Biochemist: The target is a bacterial winged helix-turn-helix transcriptional regulator, possibly just one domain of it.

Its sequence is: MLDEQEINRLAETFKVLGDPTRIKILSALATEELCVCDLAAALELSVSAVSHQLRVLKGARLVKYRREGKNIFYSLDDEHVISLFRLALEHVRHN

The starting design is an 85-residue minibinder: GLSGDQIADRLIELAVARLRRRGYTSPREIMEFELAMNAHVDIAASGEPDEDMEEAIRDVLADLPPAFVEGYHEFARLYEEALRQ

The two are predicted to dock like this:
């Protein structure tokens, strides 16, 4: 049986995934590491809009970042996030 | 009450608008200004020190005209004050 904190964290994770904009961001990051500017250009969103979504994703441990000079590059947090996204996508595509 | 993200969005909008009214309209400089302010929000939202993000902010600000640097510090002050009430 899951403990109370695990239940809450799982529920929050699925709430965070339940947004089309955040899905678009995760989809882009599944293919390569991107900075905020690249994501904003690719998704035709403002820098502030993308930054907001990345804060939500980071709080849910779905993305991580690293610094390279002036640039902050985002990627999916780990292999489990990649697998979760891939399995969910496979499920949606089945029929 | 407004959430931290709603406070940030409003203060960023005001900070950008103020600099545009003063003639600071370079799209690249405005974009970098927005990046710096949003990075500050990221650090505040995490609740943890983040030297890498802080250094990125300093590097971005070093290349901006003084008016943007002043605007960033004013934003940071107002944001922190608004979070505390």
């Amino acid at each position: 049986m899951l403990d109370e904190q695990e239940i809450n964290r799982l529920a929050e994770t699925f709430k965070v995934l339940g947004d089309p904009t955040r899905i678009k961001i995760l989809s882009a990051l599944a293919t390569e590491e991107l900075c905020v500017c690249d994501l904003a250009a690719a998704l035709e969103l403002s820098v502030s809009a993308v930054s907001h979504q990345l804060r939500v994703l980071k709080g849910a441990r779905l993305v991580k970042y690293r610094r390279e000079g002036k640039n902050i590059f985002y990627s999916l947090d780990d292999e489990h996030v990649i697998s979760l996204f891939r399995l969910a996508l496979e499920h949606v595509r089945h029929n | 009450g407004l959430s931290g993200d709603q406070i940030a969005d409003r203060l960023i909008e005001l900070a950008v608008a103020r600099l545009r009214r003063r003639g600071y309209t370079s799209p690249r400089e405005i974009m970098e200004f927005e990046l710096a302010m949003n990075a500050h929000v990221d650090i505040a939202a995490s609740g943890e020190p983040d030297e890498d993000m802080e250094e990125a902010i300093r590097d971005v600000l070093a290349d901006l005209p003084p008016a943007f640097v002043e605007g960033y510090h004013e934003f940071a002050r107002l944001y922190e004050e608004a979070l505390r009430q």

What does the site look like?

Structural biologist: Target helices supply C37, V47, S48, S51, H52, R55 and K58, strands supply Y65, R67, I72 and Y74, and a loop adds G69 and K70. The surface mixes positive charges with nonpolar patches. All structures and changes in binding here are computed, and none is measured. Each trial modifies the parent, meaning the best design so far, and is compared with it.

Biochemist: The first trial combines E34T in binder helix 2 with D63Q in helix 3. What happens?

Structural biologist: Predicted binding is greatly reduced. In the parent, E34 grazes target V47 and S48, while D63 forms a salt bridge with target K70. Removing two acids may weaken attraction to this basic site, but the variant cannot be placed reliably, and neither substitution can be singled out.

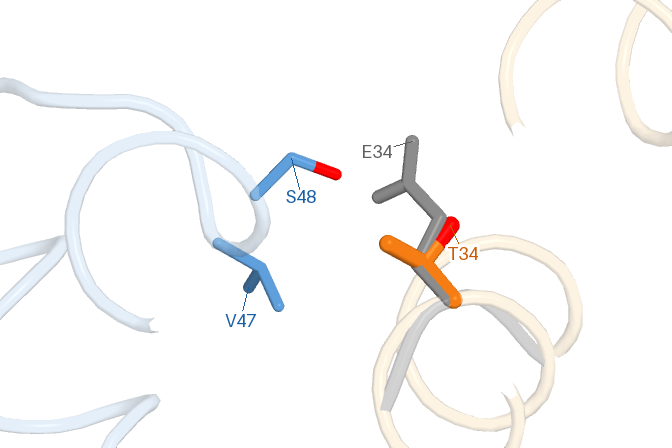
E34T near target V47 and S48, with the variant laid onto the parent's pose, the old side chain gray, the new one orange and target residues blue. Throughout, dashed lines are the polar contacts of just the one model drawn; some don't hold up in repeat predictions, and the text doesn't count them.

Biochemist: What about D42H in helix 2 with D52N in helix 3?

Structural biologist: That pair ranks far worse. D42 originally pairs with target R55, and D52 rests against target R67. Both replacements give up negative charge beside an arginine, a plausible cost, though the variant's position is too uncertain to describe new contacts.

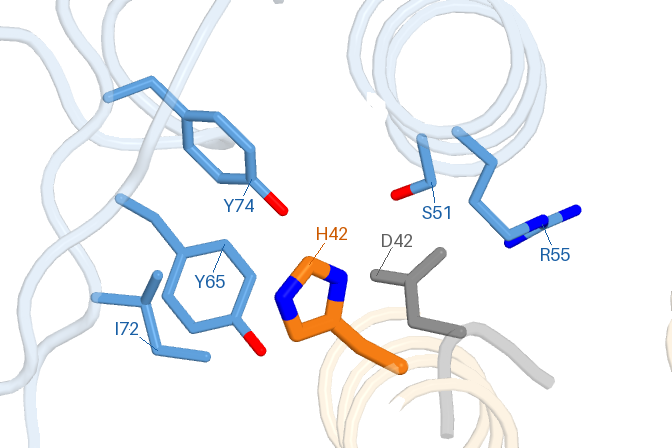
D42H with target S51, R55, Y65, I72 and Y74.

Biochemist: And E55L, in helix 3?

Structural biologist: It is expected to be a much stronger binder and becomes the parent. Leucine loses the glutamate's salt bridge to target R67 but still lies against that arginine. Meanwhile, binder D52 gains a bridge to R67, D42 gains one to target K58, and A56 meets target K70. Leucine may suit the arginine's hydrocarbon stem while leaving its charged tip to neighboring acids.

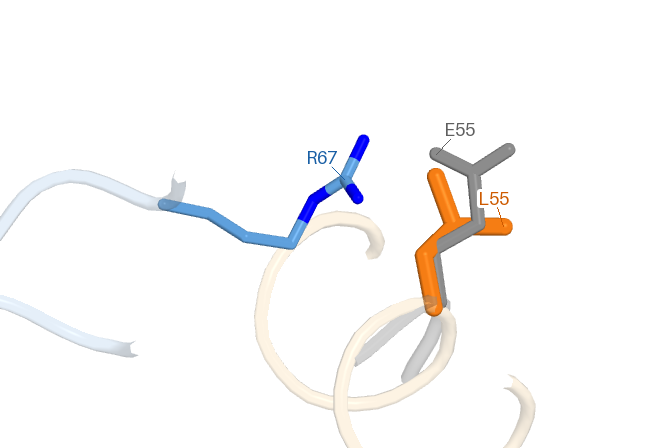
E55L beside target R67.

Biochemist: How does E32Y in helix 2 fare together with L55H?

Structural biologist: The combination is predicted to be deleterious. Tyrosine touches target K70 without the glutamate's salt bridge, and histidine offers target R67 a more polar neighbor than leucine. Binder E34 gains contact with target V47, but D42 loses its bridge to target K58. Either substitution could be responsible.

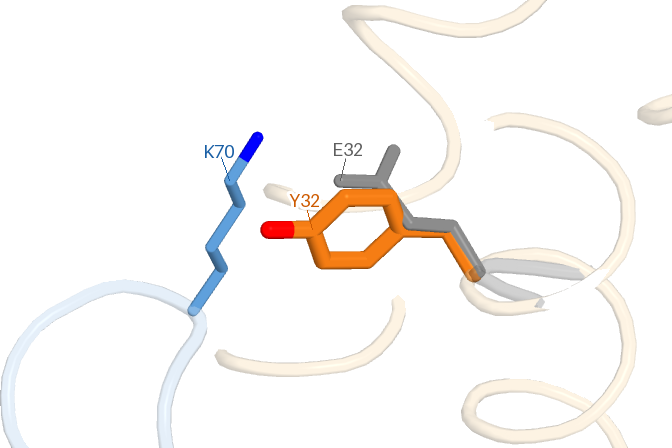
E32Y beside target K70.

Biochemist: Suppose E32S is paired with G71A, in helix 4?

Structural biologist: This ranks worse than the parent. Serine gives up the bridge to target K70, and binder D59 loses touch with target G69, although E34 reaches target V47. Binder position 71 makes no lasting contact either way. The lost charge pair is a reasonable suspect, but an effect of alanine on the fold remains possible.

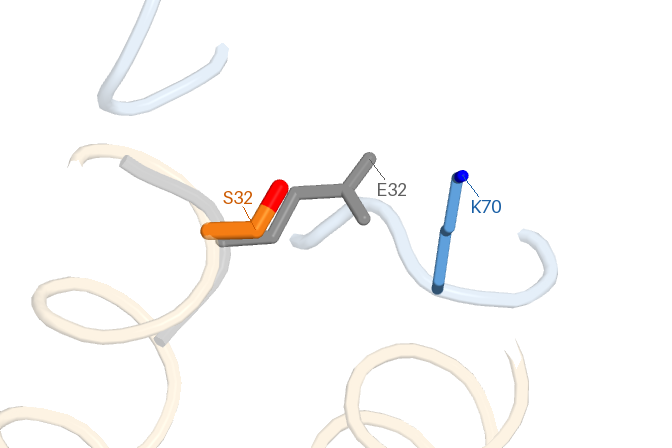
E32S with target K70.

Biochemist: What does D5E do in helix 1?

Structural biologist: It is expected to enhance affinity, and it joins L55 in the parent. Like aspartate, glutamate lies against target H52, hydrogen bonds to it and pairs with target R55. Binder E34 also gains contact with target V47. The extra methylene may let the same interactions form with less strain.

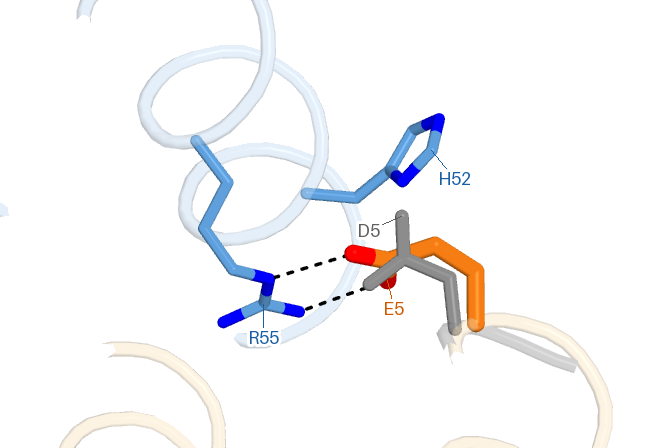
D5E with target H52 and R55.

Biochemist: How about L35I and V41Y, both in helix 2?

Structural biologist: Predicted binding is reduced. Leucine touches target V36 and V47, whereas isoleucine keeps only V47. Tyrosine, like valine, sits against target R55. Binder D9 gains a hydrogen bond to target H52, but N38 loses its hydrogen bonding to R55, perhaps because the bulky ring disturbs that arginine.

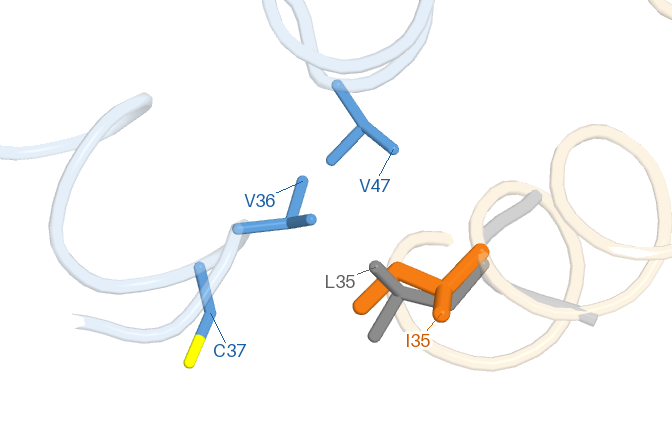
L35I with target V36, C37 and V47.

Biochemist: And L35I with A45L, along the same helix?

Structural biologist: This pair ranks better, so both are carried forward. Isoleucine again keeps target V47 and loses V36, while position 45 only brushes target R55 before and after. These contacts do not explain the gain. Since both trials share L35I, the comparison favors A45L over V41Y as its partner, without showing what L35I does alone.

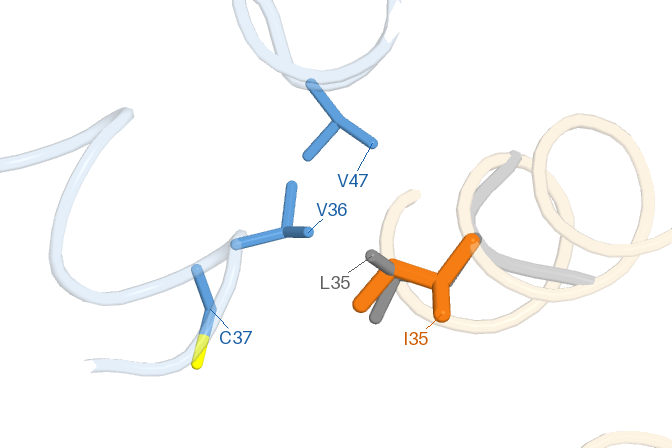
L35I beside target V36, C37 and V47.

Biochemist: What comes of M31I in helix 2?

Structural biologist: It is predicted to be neutral, and the parent keeps methionine. M31 rests on target C37, while isoleucine only skims C37 and V47, suggesting that close contact here adds little.

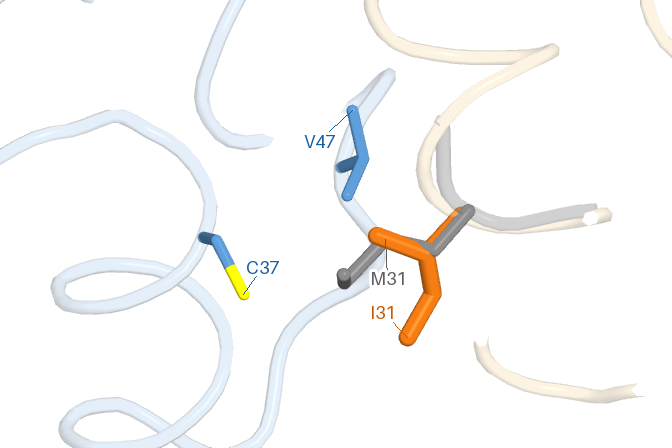
M31I with target C37 and V47.

Biochemist: Take V41Q with D50Y, in the loop between helices 2 and 3.

Structural biologist: That variant is expected to be a much weaker binder. The parent sets V41 against target R55 and hydrogen bonds D50 to target Y65. No dependable arrangement emerges for the variant, so the cost could come from polarity at 41, an aromatic ring at 50, or both.

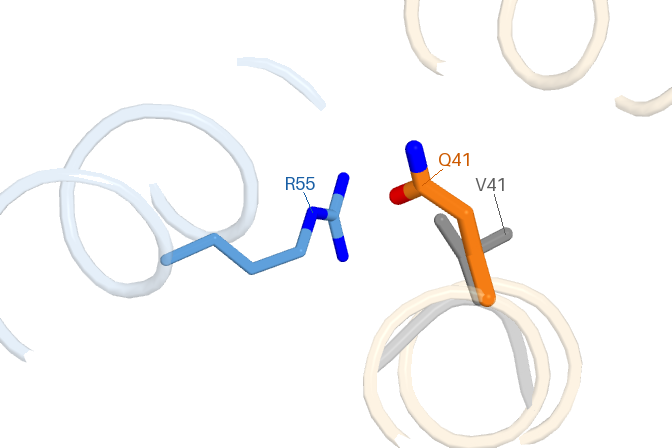
V41Q near target R55, with the variant superimposed on the parent's pose.

Biochemist: What about E5Q together with A56E in helix 3?

Structural biologist: They are expected to reduce affinity sharply. In the parent, E5 engages target H52 and R55, and A56 nestles among target R67, K70 and I72. Glutamine cannot form the salt bridge to R55, and glutamate may crowd the alanine's space. Both explanations are tentative, because the variant has no trustworthy placement.

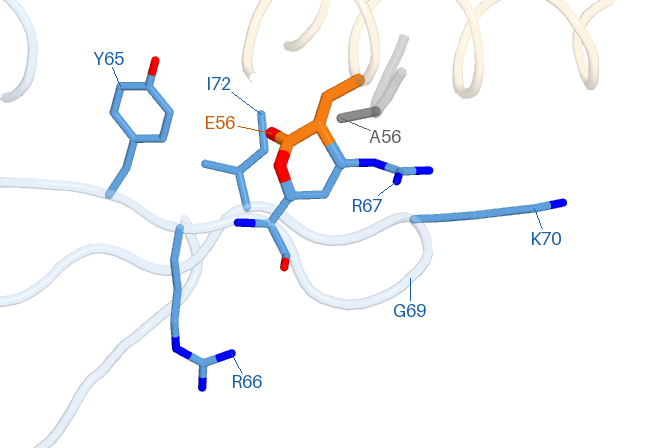
A56E among target Y65, R66, R67, G69, K70 and I72.

Biochemist: And D50V by itself?

Structural biologist: It ranks far worse. Valine cannot make the aspartate's hydrogen bond and scarcely reaches target Y65. The losses spread: binder I35 leaves target V47, and D42 and D52 lose their bridges to target R55 and R67, respectively. The loop aspartate may therefore help position both flanking helices.

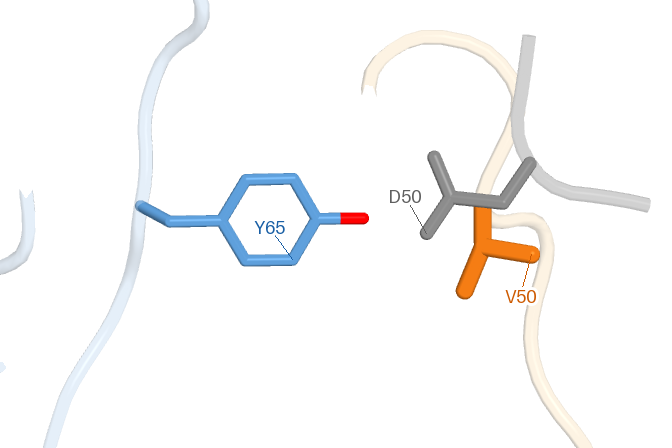
D50V beside target Y65.

Biochemist: How does D42E compare with the parent?

Structural biologist: It is expected to be a weaker binder. Aspartate bridges both target R55 and K58. Glutamate still touches R55 but pairs only with K58. With the charge unchanged, the shorter side chain seems better placed to serve both partners.

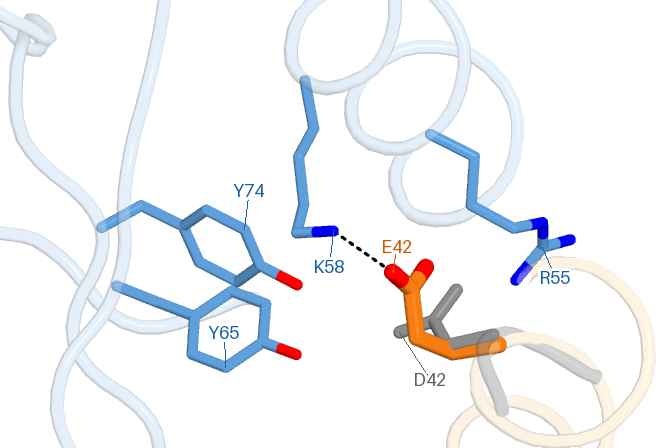
D42E with target R55, K58, Y65 and Y74.

Biochemist: What is the effect of M53W in helix 3?

Structural biologist: Predicted binding is reduced. Methionine lies against target Y65 and I72. Tryptophan keeps both, hydrogen bonds to Y65 and reaches target Y74, so the contacts alone do not account for the result. A rigid ring may fit less comfortably than a flexible chain.

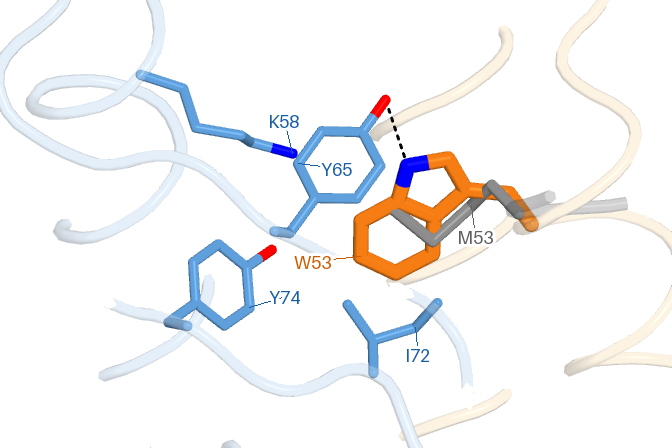
M53W with target K58, Y65, I72 and Y74.

Biochemist: And D63E?

Structural biologist: Predicted binding is essentially unchanged, so D63 stays. Glutamate preserves the salt bridge to target K70 and also leans against it. The flexible lysine can probably accommodate either length of acid.

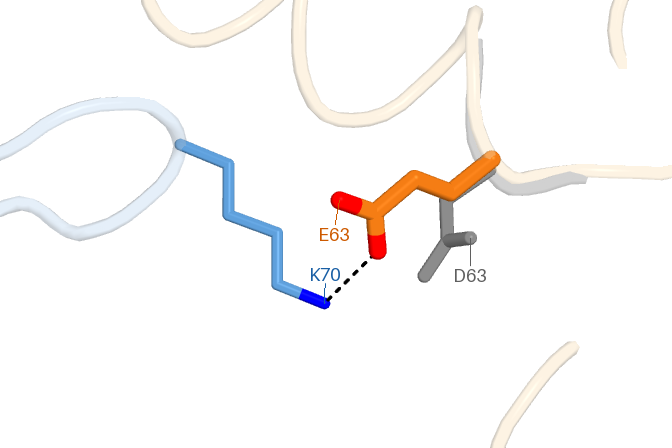
D63E beside target K70.

Biochemist: Back in helix 1, what does E5Y do?

Structural biologist: It is predicted to be strongly deleterious. Tyrosine contacts target H52 and R55 and hydrogen bonds to R55, but the glutamate's salt bridge to R55 and hydrogen bond to H52 are gone. A neutral ring appears to be a poor replacement for that carboxylate.

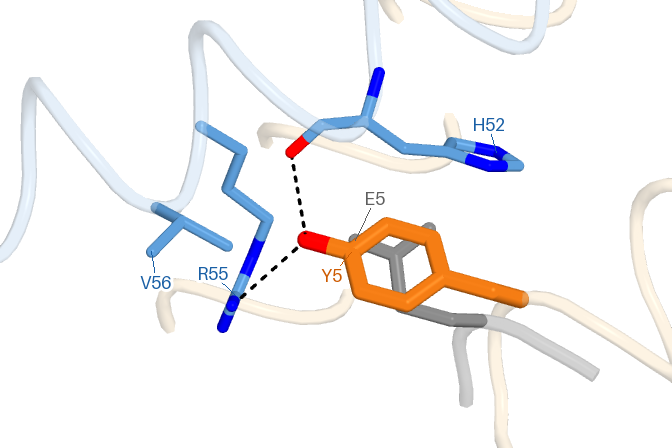
E5Y with target H52, R55 and V56.

Biochemist: What about A67E in helix 4?

Structural biologist: It ranks about the same and is not kept. Neither side chain makes persistent contact with the target, which suggests that negative charge needs a nearby partner to help.

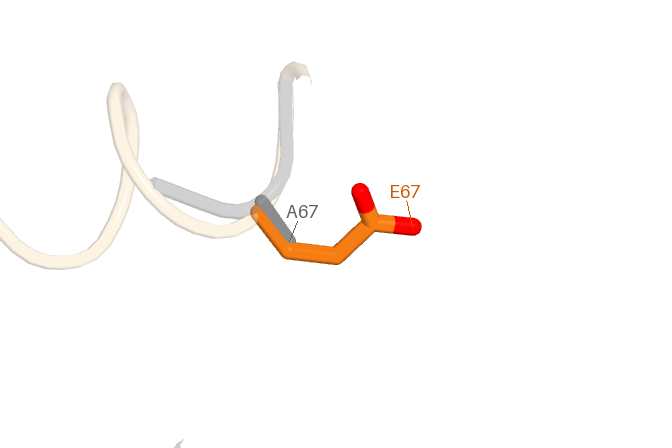
A67E, with no target residue close enough to draw.

Biochemist: How does M31L fare?

Structural biologist: The substitution is predicted to be neutral, leaving the parent as it is. Leucine trades the methionine's contact with target C37 for one with V47. As with isoleucine, another nonpolar shape seems acceptable here.

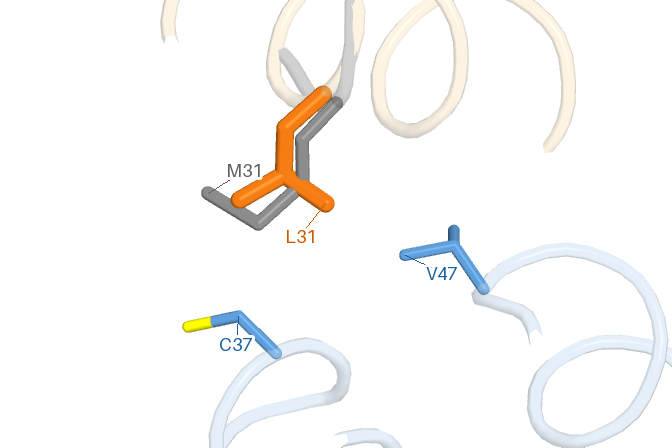
M31L with target C37 and V47.

Biochemist: And A56W?

Structural biologist: It is expected to reduce affinity. Of the alanine's target neighbors, R67, K70 and I72, tryptophan retains only I72. Binder E32 and D52 lose their bridges to K70 and R67, D59 leaves target G69, and binder R58 comes close to the similarly charged R67. The large ring probably shifts helix 3 out of its close fit.

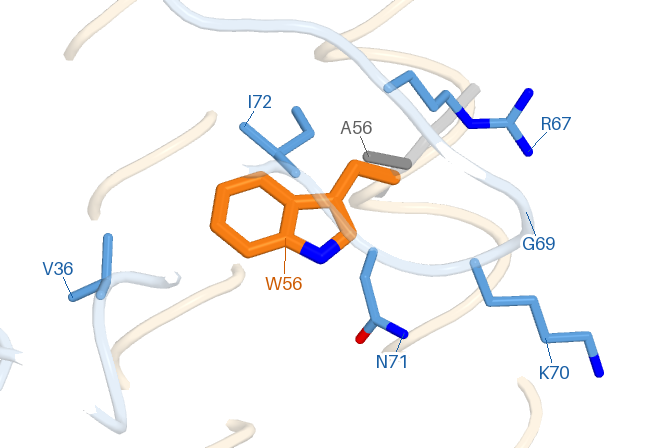
A56W among target V36, R67, G69, K70, N71 and I72.

Biochemist: Which design ranks best overall?

Structural biologist: The one carrying D5E, L35I, A45L and E55L. It ranks far better than the start, and its interface is predicted with confidence.

Its sequence is: GLSGEQIADRLIELAVARLRRRGYTSPREIMEFEIAMNAHVDIALSGEPDEDMELAIRDVLADLPPAFVEGYHEFARLYEEALRQ

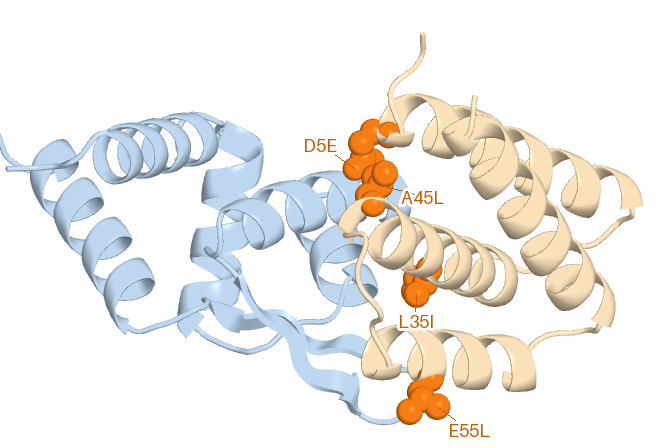
The whole final complex, with the target pale blue, the binder pale orange and side chains that differ from the start as orange spheres.

Biochemist: So what does this target want from a binder?

Structural biologist: The predictions favor well-placed acids facing its basic residues. That means glutamate at binder position 5 for target H52 and R55, aspartate at 42 for R55 and K58, D52 and D59 for R67, and E32 plus either acid at 63 for K70. Binder D50 hydrogen bonds to target Y65, as N38 does to target S48 and R55.

Between these, they favor modest nonpolar side chains: leucine at binder position 55 against target R67, methionine at 53 against Y65 and I72, and a small alanine at 56. Binder V41 rests against target R55, I35 and L45 are supported only as a pair, and position 31 accepts methionine, isoleucine or leucine.

They disfavor tyrosine at 5, valine at 50, a longer acid at 42 and tryptophan at 53 or 56. Replacing binder E32 or V41 also looks risky, though that evidence comes from paired substitutions.